# Side-chain swaps in a nanobody against a DUF7674 protein

The target is a DUF7674 domain-containing protein from Bacteroidota. Its site is mostly helical, mixing hydrophobic patches with small polar and acidic side chains.

Target sequence: MKQLKTWDNYDRSPNSVENSLIMSDLSEEMAKWVEEGDEIDARRLMDTIERYFHEGDLPLTSIIYTDFLVTIMEAKRETRELIKTMMGSETKKNYFKLFNFYRESDS

Starting nanobody: QVQLVETGGGLVQPGGSLRLSCAASGFPIGIYGVGWARQVPGKGLEWVSYIQAFDYKWYQSSVKGRFTISRDNAKSTVYLQMNSLKPEDTAVYYCARLIHGRRPPPNIRDRFYWGQGTQVTVSS

Modelled complex:
Amino acid sequence: MKQLKTWDNYDRSPNSVENSLIMSDLSEEMAKWVEEGDEIDARRLMDTIERYFHEGDLPLTSIIYTDFLVTIMEAKRETRELIKTMMGSETKKNYFKLFNFYRESDS
Amino acid sequence: QVQLVETGGGLVQPGGSLRLSCAASGFPIGIYGVGWARQVPGKGLEWVSYIQAFDYKWYQSSVKGRFTISRDNAKSTVYLQMNSLKPEDTAVYYCARLIHGRRPPPNIRDRFYWGQGTQVTVSS
């Protein structure tokens, strides 16, 4: 897993900007796996995301929402639609919540 | 085009208050993480606060309890309310949003959209 680069003297409390960078990097790897046809790794990651949503940890789920699901929503349509077939029920629920919010804000 | 424009800086005495505003355009602020970083004279940038989905907020330990981050989706604006200001809070404050879906550049600064900055000076 790629290590997060950080600024000098920043506070290392949980849910720092570093965690957002890590999650964004994971979402980029997910898109790459899908585009390269590596469905095994992609599905394994999506199963992990689904487990995290079930566990309900707010700091973690906020980062997944902001930095993982947003990246998927902004991906090319073909990639996005394939990733959506890999989502569990909680992941889908949160994805559509995000999509509806995005559509409302853009109109 | 993603744009971030900071306002609200100025000169204030120790113990005073300021509210910084970050006017955002080109993206819906309600679903992106948006944060404040500051450039202390002669030092590097440091993160001050960050707001994420579901109103989850993070604060650097030195400002926790004194600063409050918030956002107003209708005005597309993120705020930093700074109370009980100290001379060590003197810095240029920048608003930032993470760039998603990019190949990660080697420099952390290039991972974010930045505003122009607003100067906060805390002095007697």
């Amino acid at each position: 897993m790629k290590q997060l680069k950080t600024w000098d003297n920043y506070d290392r409390s949980p849910n720092s900007v570093e965690n957002s960078l890590i999650m964004s990097d994971l979402s980029e790897e997910m898109a790459k796996w899908v585009e390269e046809g590596d469905e095994i790794d992609a599905r394994r990651l999506m199963d992990t995301i689904e487990r995290y949503f079930h566990e309900g940890d707010l700091p973690l789920t906020s980062i997944i929402y902001t930095d993982f699901l947003v990246t998927i929503m902004e991906a090319k349509r073909e990639t996005r639609e394939l990733i959506k077939t890999m989502m569990g029920s909680e992941t889908k629920k949160n994805y559509f919540k995000l999509f509806n919010f995005y559509r409302e804000s853009d109109s | 085009q993603v744009q971030l424009v900071e306002t609200g800086g100025g000169l204030v005495q120790p113990g005073g208050s300021l509210r910084l505003s970050c006017a955002a355009s080109g993206f819906p602020i309600g679903i992106y993480g948006v944060g404040w970083a500051r450039q202390v004279p002669g030092k590097g940038l440091e993160w001050v606060s960050y707001i994420q989905a579901f109103d989850y907020k993070w604060y650097q330990s030195s400002v926790k309890g004194r600063f409050t981050i918030s956002r107003d989706n209708a005005k597309s604006t993120v705020y930093l309310q700074m109370n009980s200001l100290k001379p060590e809070d003197t810095a240029v404050y920048y608003c930032a949003r993470l760039i998603h879906g990019r190949r990660p550049p080697p420099n952390i600064r290039d991972r974010f959209y930045w505003g122009q900055g607003t100067q906060v000076t805390v002095s007697s």

The structures and binding effects described here may be plausible, but all are computed, not measured. Numbering runs sequentially along each chain, not by an antibody scheme.

The nanobody begins with its CDR1 loop near target Val70 and Tyr102, CDR2 near target Ser16 and Tyr65, and CDR3 near target Leu21 and Asp25. Each trial swaps binder residues in the current lead, the best design so far, and is judged against it.

## Trial 1: tyrosine 32 to lysine, glutamine 52 to histidine, phenylalanine 54 to isoleucine, proline 104 to lysine

Spread over all three loops, these swaps make the nanobody less likely to bind, by the model. Lys32 and Lys104 form salt bridges with target Glu74 and Glu29, and His52 hydrogen-bonds to target Ser16 and Thr66 instead of Ser20. However, Ile54 and binder Tyr56 both lose target Leu58. The new charge pairs may not repay the lost packing. The starting design remains the current lead.

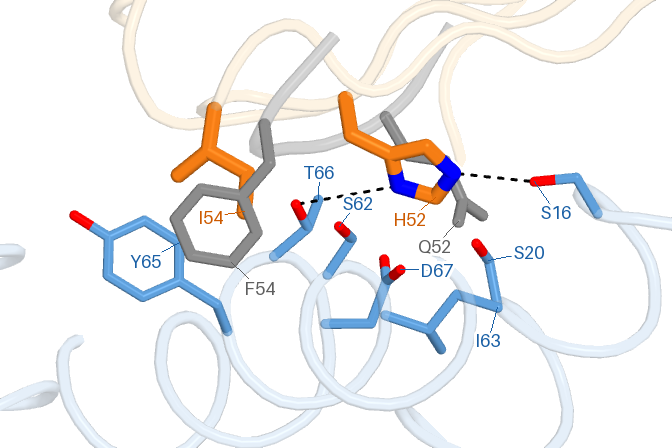
Glutamine 52 to histidine and phenylalanine 54 to isoleucine near target Ser16, Tyr65 and Thr66, with old side chains gray, new ones orange and target residues blue. These views use one predicted model apiece and draw its polar contacts as dashes; the text goes by what most predictions agree on, which may be fewer bonds.

## Trial 2: glutamine 52 to tyrosine

By the model, this CDR2 variant is more likely to bind, and it becomes the current lead. Glutamine offers only a hydrogen bond to target Ser20. Tyrosine keeps it, bonds to target Ser16 too, and rests against Ser62, Ile63 and Thr66 as the pose shifts. A ring tipped with a hydroxyl probably suits this spot by filling space while satisfying polar neighbors.

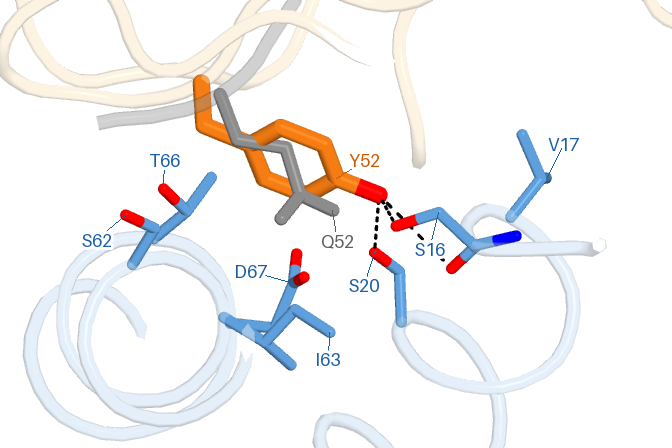
Glutamine 52 to tyrosine among target Ser16, Ser20, Ile63 and Thr66.

## Trial 3: glycine 101 to glutamate, phenylalanine 112 to isoleucine

This CDR3 pair leaves the design less likely to bind in the model. Phe112 covers target Val17 and Leu21, whereas isoleucine meets Trp7 instead. Glu101 gives up glycine's backbone hydrogen bond to target Glu28 and brings like charges together. Either change could be responsible, and neither is kept.

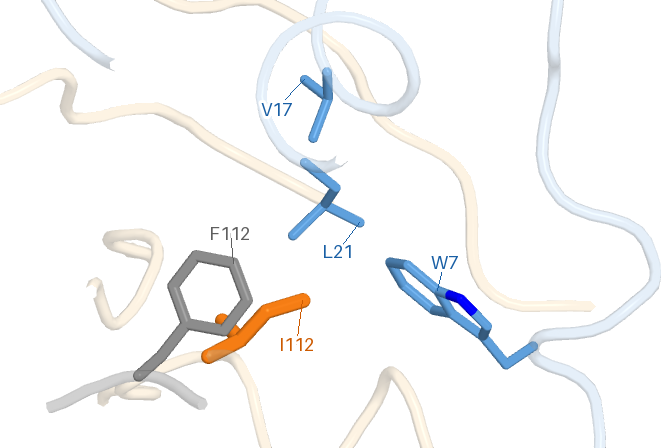
Phenylalanine 112 to isoleucine beside target Trp7, Val17 and Leu21.

## Trial 4: proline 28 to glutamine, isoleucine 31 to tyrosine, leucine 98 to proline, histidine 100 to glycine

The model rates this CDR1 and CDR3 variant far less likely to bind. It cannot be placed reliably, so its contacts are unknown. In the current lead, Ile31 nestles among target Val70, Leu98, Phe101 and Tyr102, where tyrosine might be too bulky. Proline and glycine could also disturb CDR3's shape.

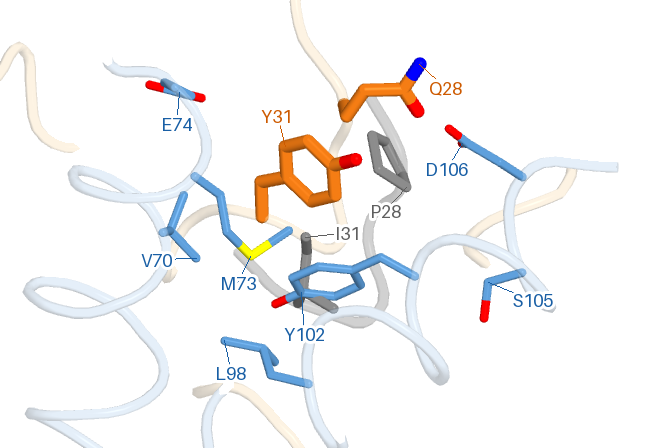
Isoleucine 31 to tyrosine and proline 28 to glutamine near target Val70 and Tyr102.

## Trial 5: isoleucine 108 to leucine, phenylalanine 112 to leucine

With these CDR3 swaps, binding is predicted to be less likely. Leu108 only grazes target Leu21, and Leu112 loses phenylalanine's hold on target Val17 and Leu21. Together with trial 3, this suggests that hydrophobicity alone is not enough at binder position 112: the ring's reach seems to matter.

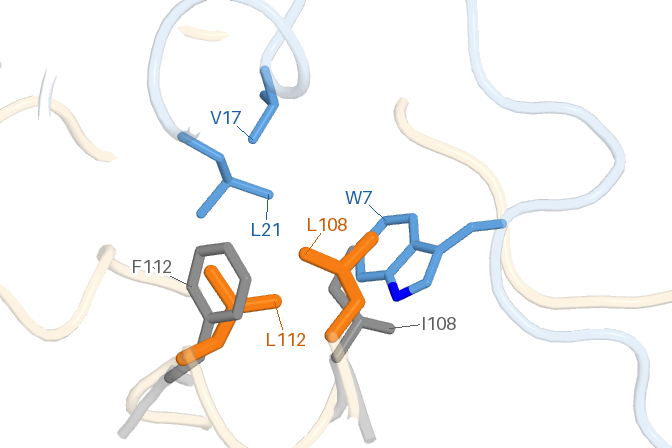
Phenylalanine 112 to leucine and isoleucine 108 to leucine near target Trp7, Val17 and Leu21.

## Trial 6: proline 28 to tyrosine, glycine 30 to tryptophan, proline 104 to lysine, phenylalanine 112 to valine

This combination is far less likely to bind, by the model, and yields no trustworthy pose. Valine removes the CDR3 ring that covers target Val17 and Leu21, while tryptophan adds great bulk to CDR1 near target Phe101. Both are plausible liabilities, but neither is isolated.

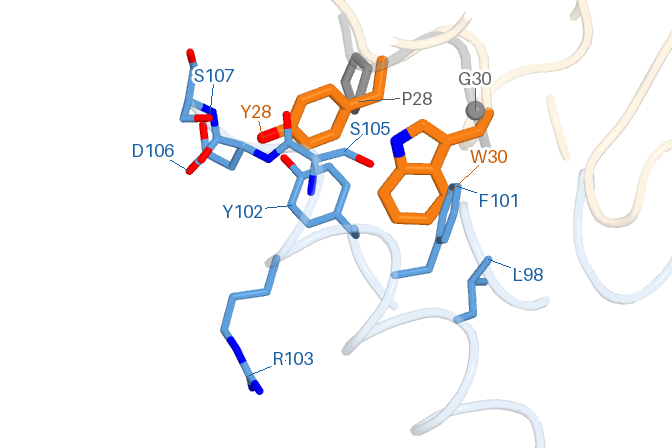
Proline 28 to tyrosine and glycine 30 to tryptophan, laid onto the earlier pose near target Phe101 and Tyr102.

## Trial 7: phenylalanine 54 to glutamine

Glutamine at this CDR2 position makes binding less likely, according to the model. Phenylalanine lies against target Tyr65, Lys97, Leu98 and Phe101, and glutamine retains only Tyr65. A flexible polar amide is apparently a poor substitute for a ring on this largely hydrophobic patch, so Phe54 stays.

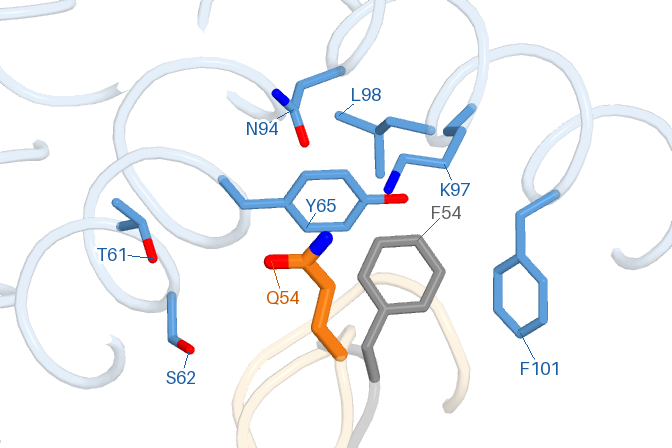
Phenylalanine 54 to glutamine facing target Tyr65, Lys97, Leu98 and Phe101.

## Trial 8: tryptophan 58 to tyrosine

The model finds this CDR2 variant less likely to bind. Tryptophan spans target Pro14, Asn15 and Ser16 and hydrogen-bonds to the Pro14 backbone. Tyrosine merely brushes Asn15 and Ser16. Although both are aromatic, the indole's broader face and the placement of its NH seem to fit better.

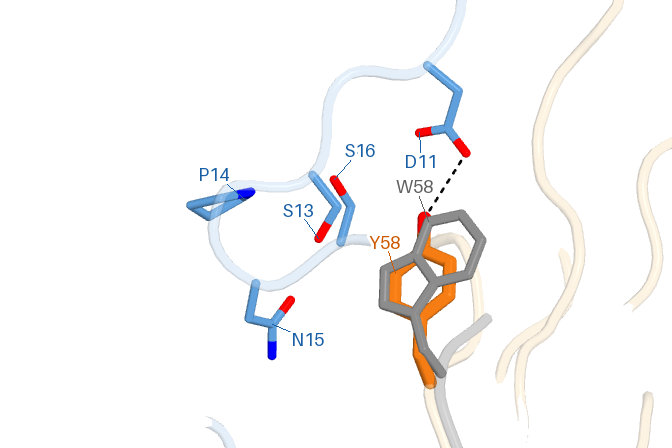
Tryptophan 58 to tyrosine alongside target Pro14, Asn15 and Ser16.

## Trial 9: proline 28 to lysine, glycine 30 to proline, tyrosine 32 to isoleucine, alanine 53 to serine

Binding becomes far less likely in the model after these CDR1 and CDR2 swaps. Pro30 takes over contact with target Tyr102 from position 28, and Ser53 adds a hydrogen bond to target Thr66. But Ile32 cannot make tyrosine's bond to target Glu74, and binder Ile31 loses target Leu98 and Phe101. Poorer seating of CDR1 may outweigh the gains.

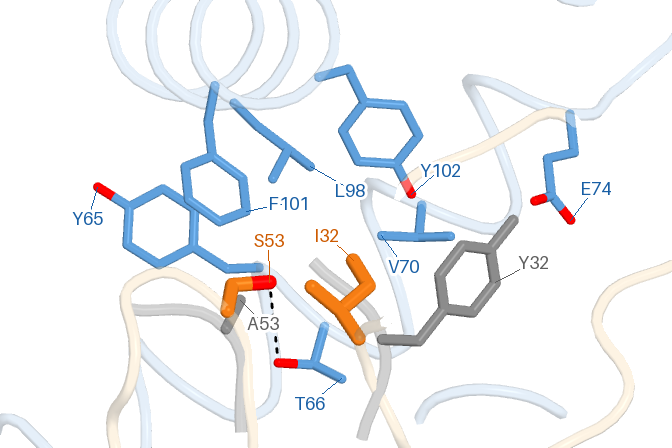
Alanine 53 to serine and tyrosine 32 to isoleucine near target Thr66, Val70 and Glu74.

## Trial 10: tyrosine 50 to asparagine, phenylalanine 54 to valine

Replacing these CDR2 rings gives a design that is far less likely to bind, by the model. Asn50 trades packing against target Val17 for a hydrogen bond to Ser16. Val54 reaches target Ser62 and Tyr65 but loses Lys97, Leu98 and Phe101, and the pose shifts. The larger setback than in trial 7 hints that Tyr50 matters too, though valine could simply fit worse than glutamine.

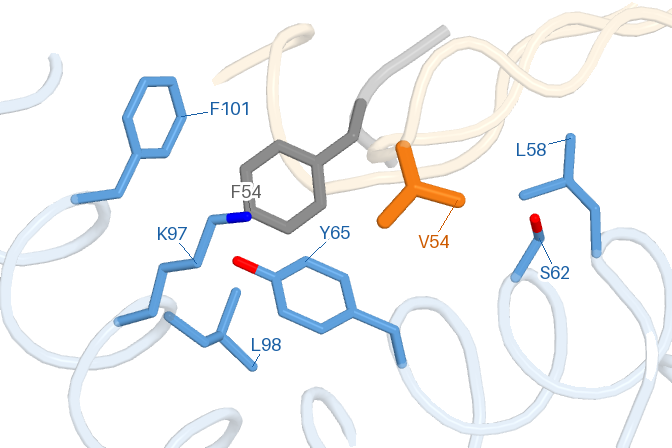
Phenylalanine 54 to valine with target Ser62, Tyr65, Leu98 and Phe101.

## Trial 11: tryptophan 58 to tyrosine, histidine 100 to arginine, proline 104 to arginine, arginine 111 to asparagine

The prediction for this set is that it is far less likely to bind. In CDR3, Arg100 gains salt bridges to target Asp67 and Glu74, but Asn111 loses the bridge to target Asp25 and Arg104 finds no lasting partner. The pose moves, and binder Phe54 leaves target Leu98 and Phe101. Tyr58, already unfavorable alone, probably adds to the damage.

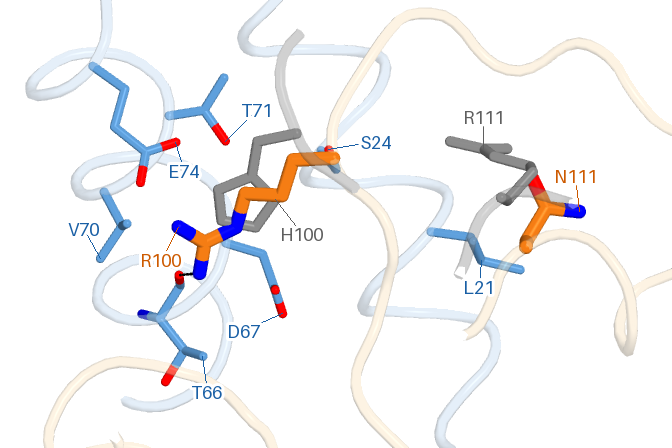
Histidine 100 to arginine and arginine 111 to asparagine near target Leu21, Asp67 and Glu74.

## Trial 12: tyrosine 56 to leucine

This single CDR2 swap makes the nanobody far less likely to bind, by the model. Leucine keeps target Pro59 and Ser62 but misses Leu58, and nearby binder Phe54 loses target Leu98 and Phe101. Tyr56 may therefore both cover the target and help position its own loop. The current lead is still the design from trial 2.

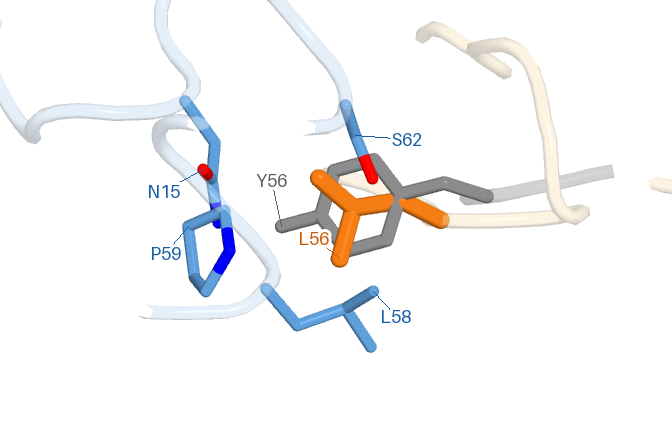
Tyrosine 56 to leucine next to target Leu58, Pro59 and Ser62.

## Trial 13: alanine 53 to valine, histidine 100 to arginine

The model judges this variant more likely to bind, and both swaps join the current lead. In CDR2, Val53 preserves alanine's contacts with target Thr66. In CDR3, Arg100 exchanges a hydrogen bond to target Asp67 for one to the Thr66 backbone and a salt bridge with Glu74. Binder Arg102 also pairs with target Glu28 and Glu35. Better charge matching may offset some lost CDR1 packing, though neither swap is tested alone. Arg100 also appears in trial 11, so a losing set can contain a swap worth revisiting.

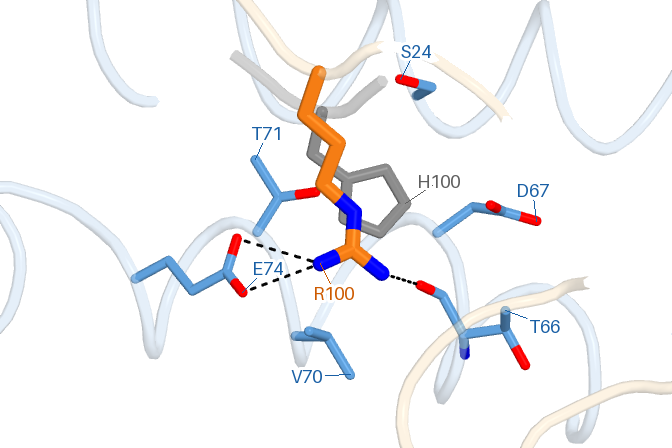
Histidine 100 to arginine among target Thr66, Asp67, Val70 and Glu74.

## Trial 14: glycine 30 to histidine, phenylalanine 54 to leucine, tyrosine 59 to arginine, arginine 100 to tyrosine

Altered in all three loops, this design is far less likely to bind, by the model. No dependable pose emerges to explain why. The swaps do remove the ring facing target Tyr65 and Phe101 and the charge paired with target Glu74, either of which could be costly.

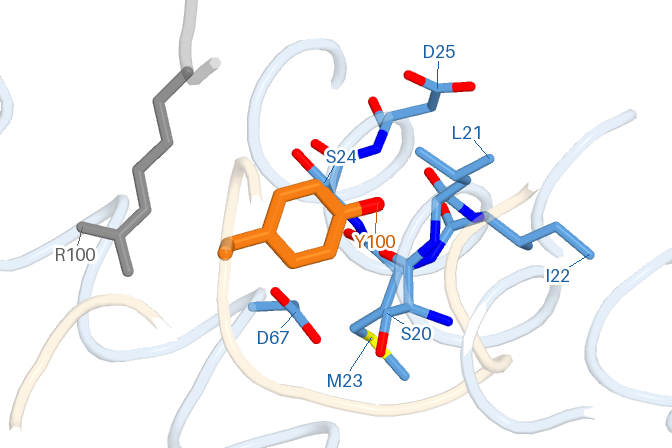
Arginine 100 to tyrosine, laid onto the earlier pose near target Ser20, Ser24 and Asp67.

## Trial 15: proline 28 to tyrosine, isoleucine 99 to arginine, glycine 101 to arginine, isoleucine 108 to tyrosine

Together these swaps make binding more likely in the model, and all are carried forward. In CDR1, Tyr28 keeps target Tyr102 and adds a hydrogen bond to Ser105. In CDR3, Tyr108 keeps target Leu21 and adds a hydrogen bond to Glu18. Arg99 has no stable partner, and Arg101 only skims target Glu28, losing glycine's backbone bond. The tyrosines offer the most visible explanation, although extra positive charge near an acidic surface might contribute.

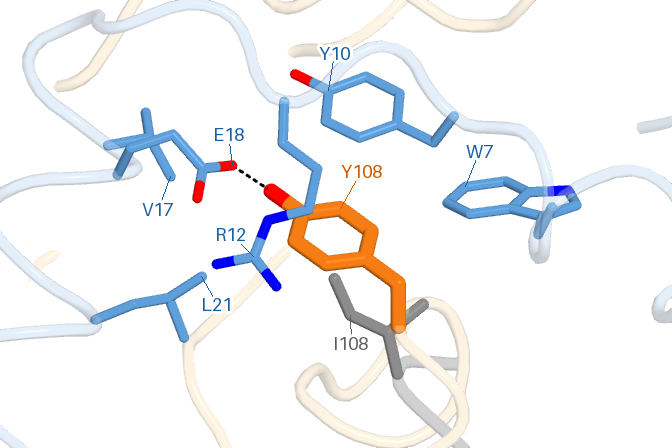
Isoleucine 108 to tyrosine beside target Val17, Glu18 and Leu21.

## Trial 16: arginine 111 to alanine

With alanine at this CDR3 position, the nanobody is predicted to be far less likely to bind. Arginine lies along target Leu21 and forms a salt bridge with Asp25, while the variant has no reliable placement. Alanine lacks both the reach and the charge, suggesting that Arg111 anchors the loop. The current lead stands.

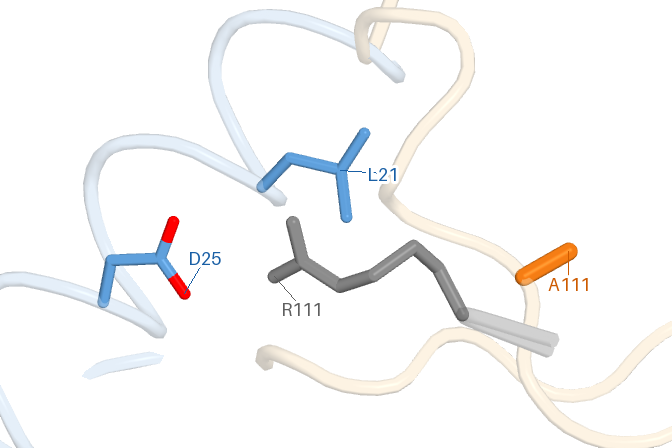
Arginine 111 to alanine, laid onto the earlier pose by target Leu21 and Asp25.

## The final design

The design from trial 15 is the best overall and, by the model, far more likely to bind than the start. Its new residues are Tyr28, Tyr52, Val53, Arg99, Arg100, Arg101 and Tyr108.

Final nanobody: QVQLVETGGGLVQPGGSLRLSCAASGFYIGIYGVGWARQVPGKGLEWVSYIYVFDYKWYQSSVKGRFTISRDNAKSTVYLQMNSLKPEDTAVYYCARLRRRRRPPPNYRDRFYWGQGTQVTVSS

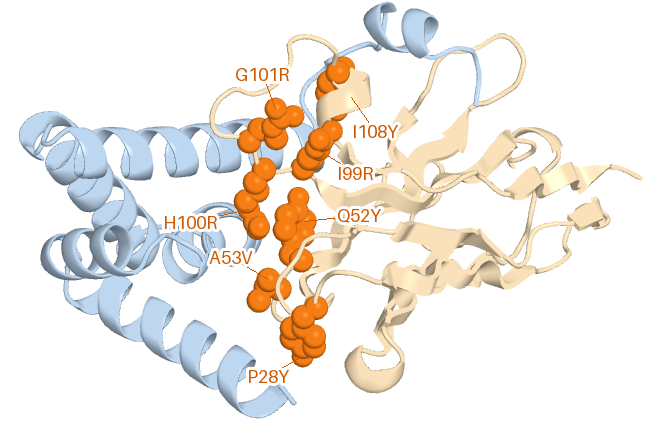
The final complex, with the target pale blue, the binder pale orange and side chains that differ from the start as orange spheres.

## What this target wants from a binder

The predictions favor an aromatic CDR2, with single swaps supporting Tyr52 between target Ser16 and Thr66, Phe54 against target Tyr65 and Phe101, Tyr56 over target Leu58, and Trp58 beside target Asn15. They also strongly favor a long, positive side chain at binder position 111, where arginine meets target Asp25.

Grouped swaps give less direct support to binder Ile31 and Phe112 on hydrophobic patches, Tyr50 on target Val17, Tyr32 and Arg100 facing target Glu74, and tyrosines at binder positions 28 and 108 that both pack and hydrogen-bond.

The predictions disfavor shrinking the interface rings, removing Arg111, or gaining polar contacts at the expense of the aromatic packing in CDR2.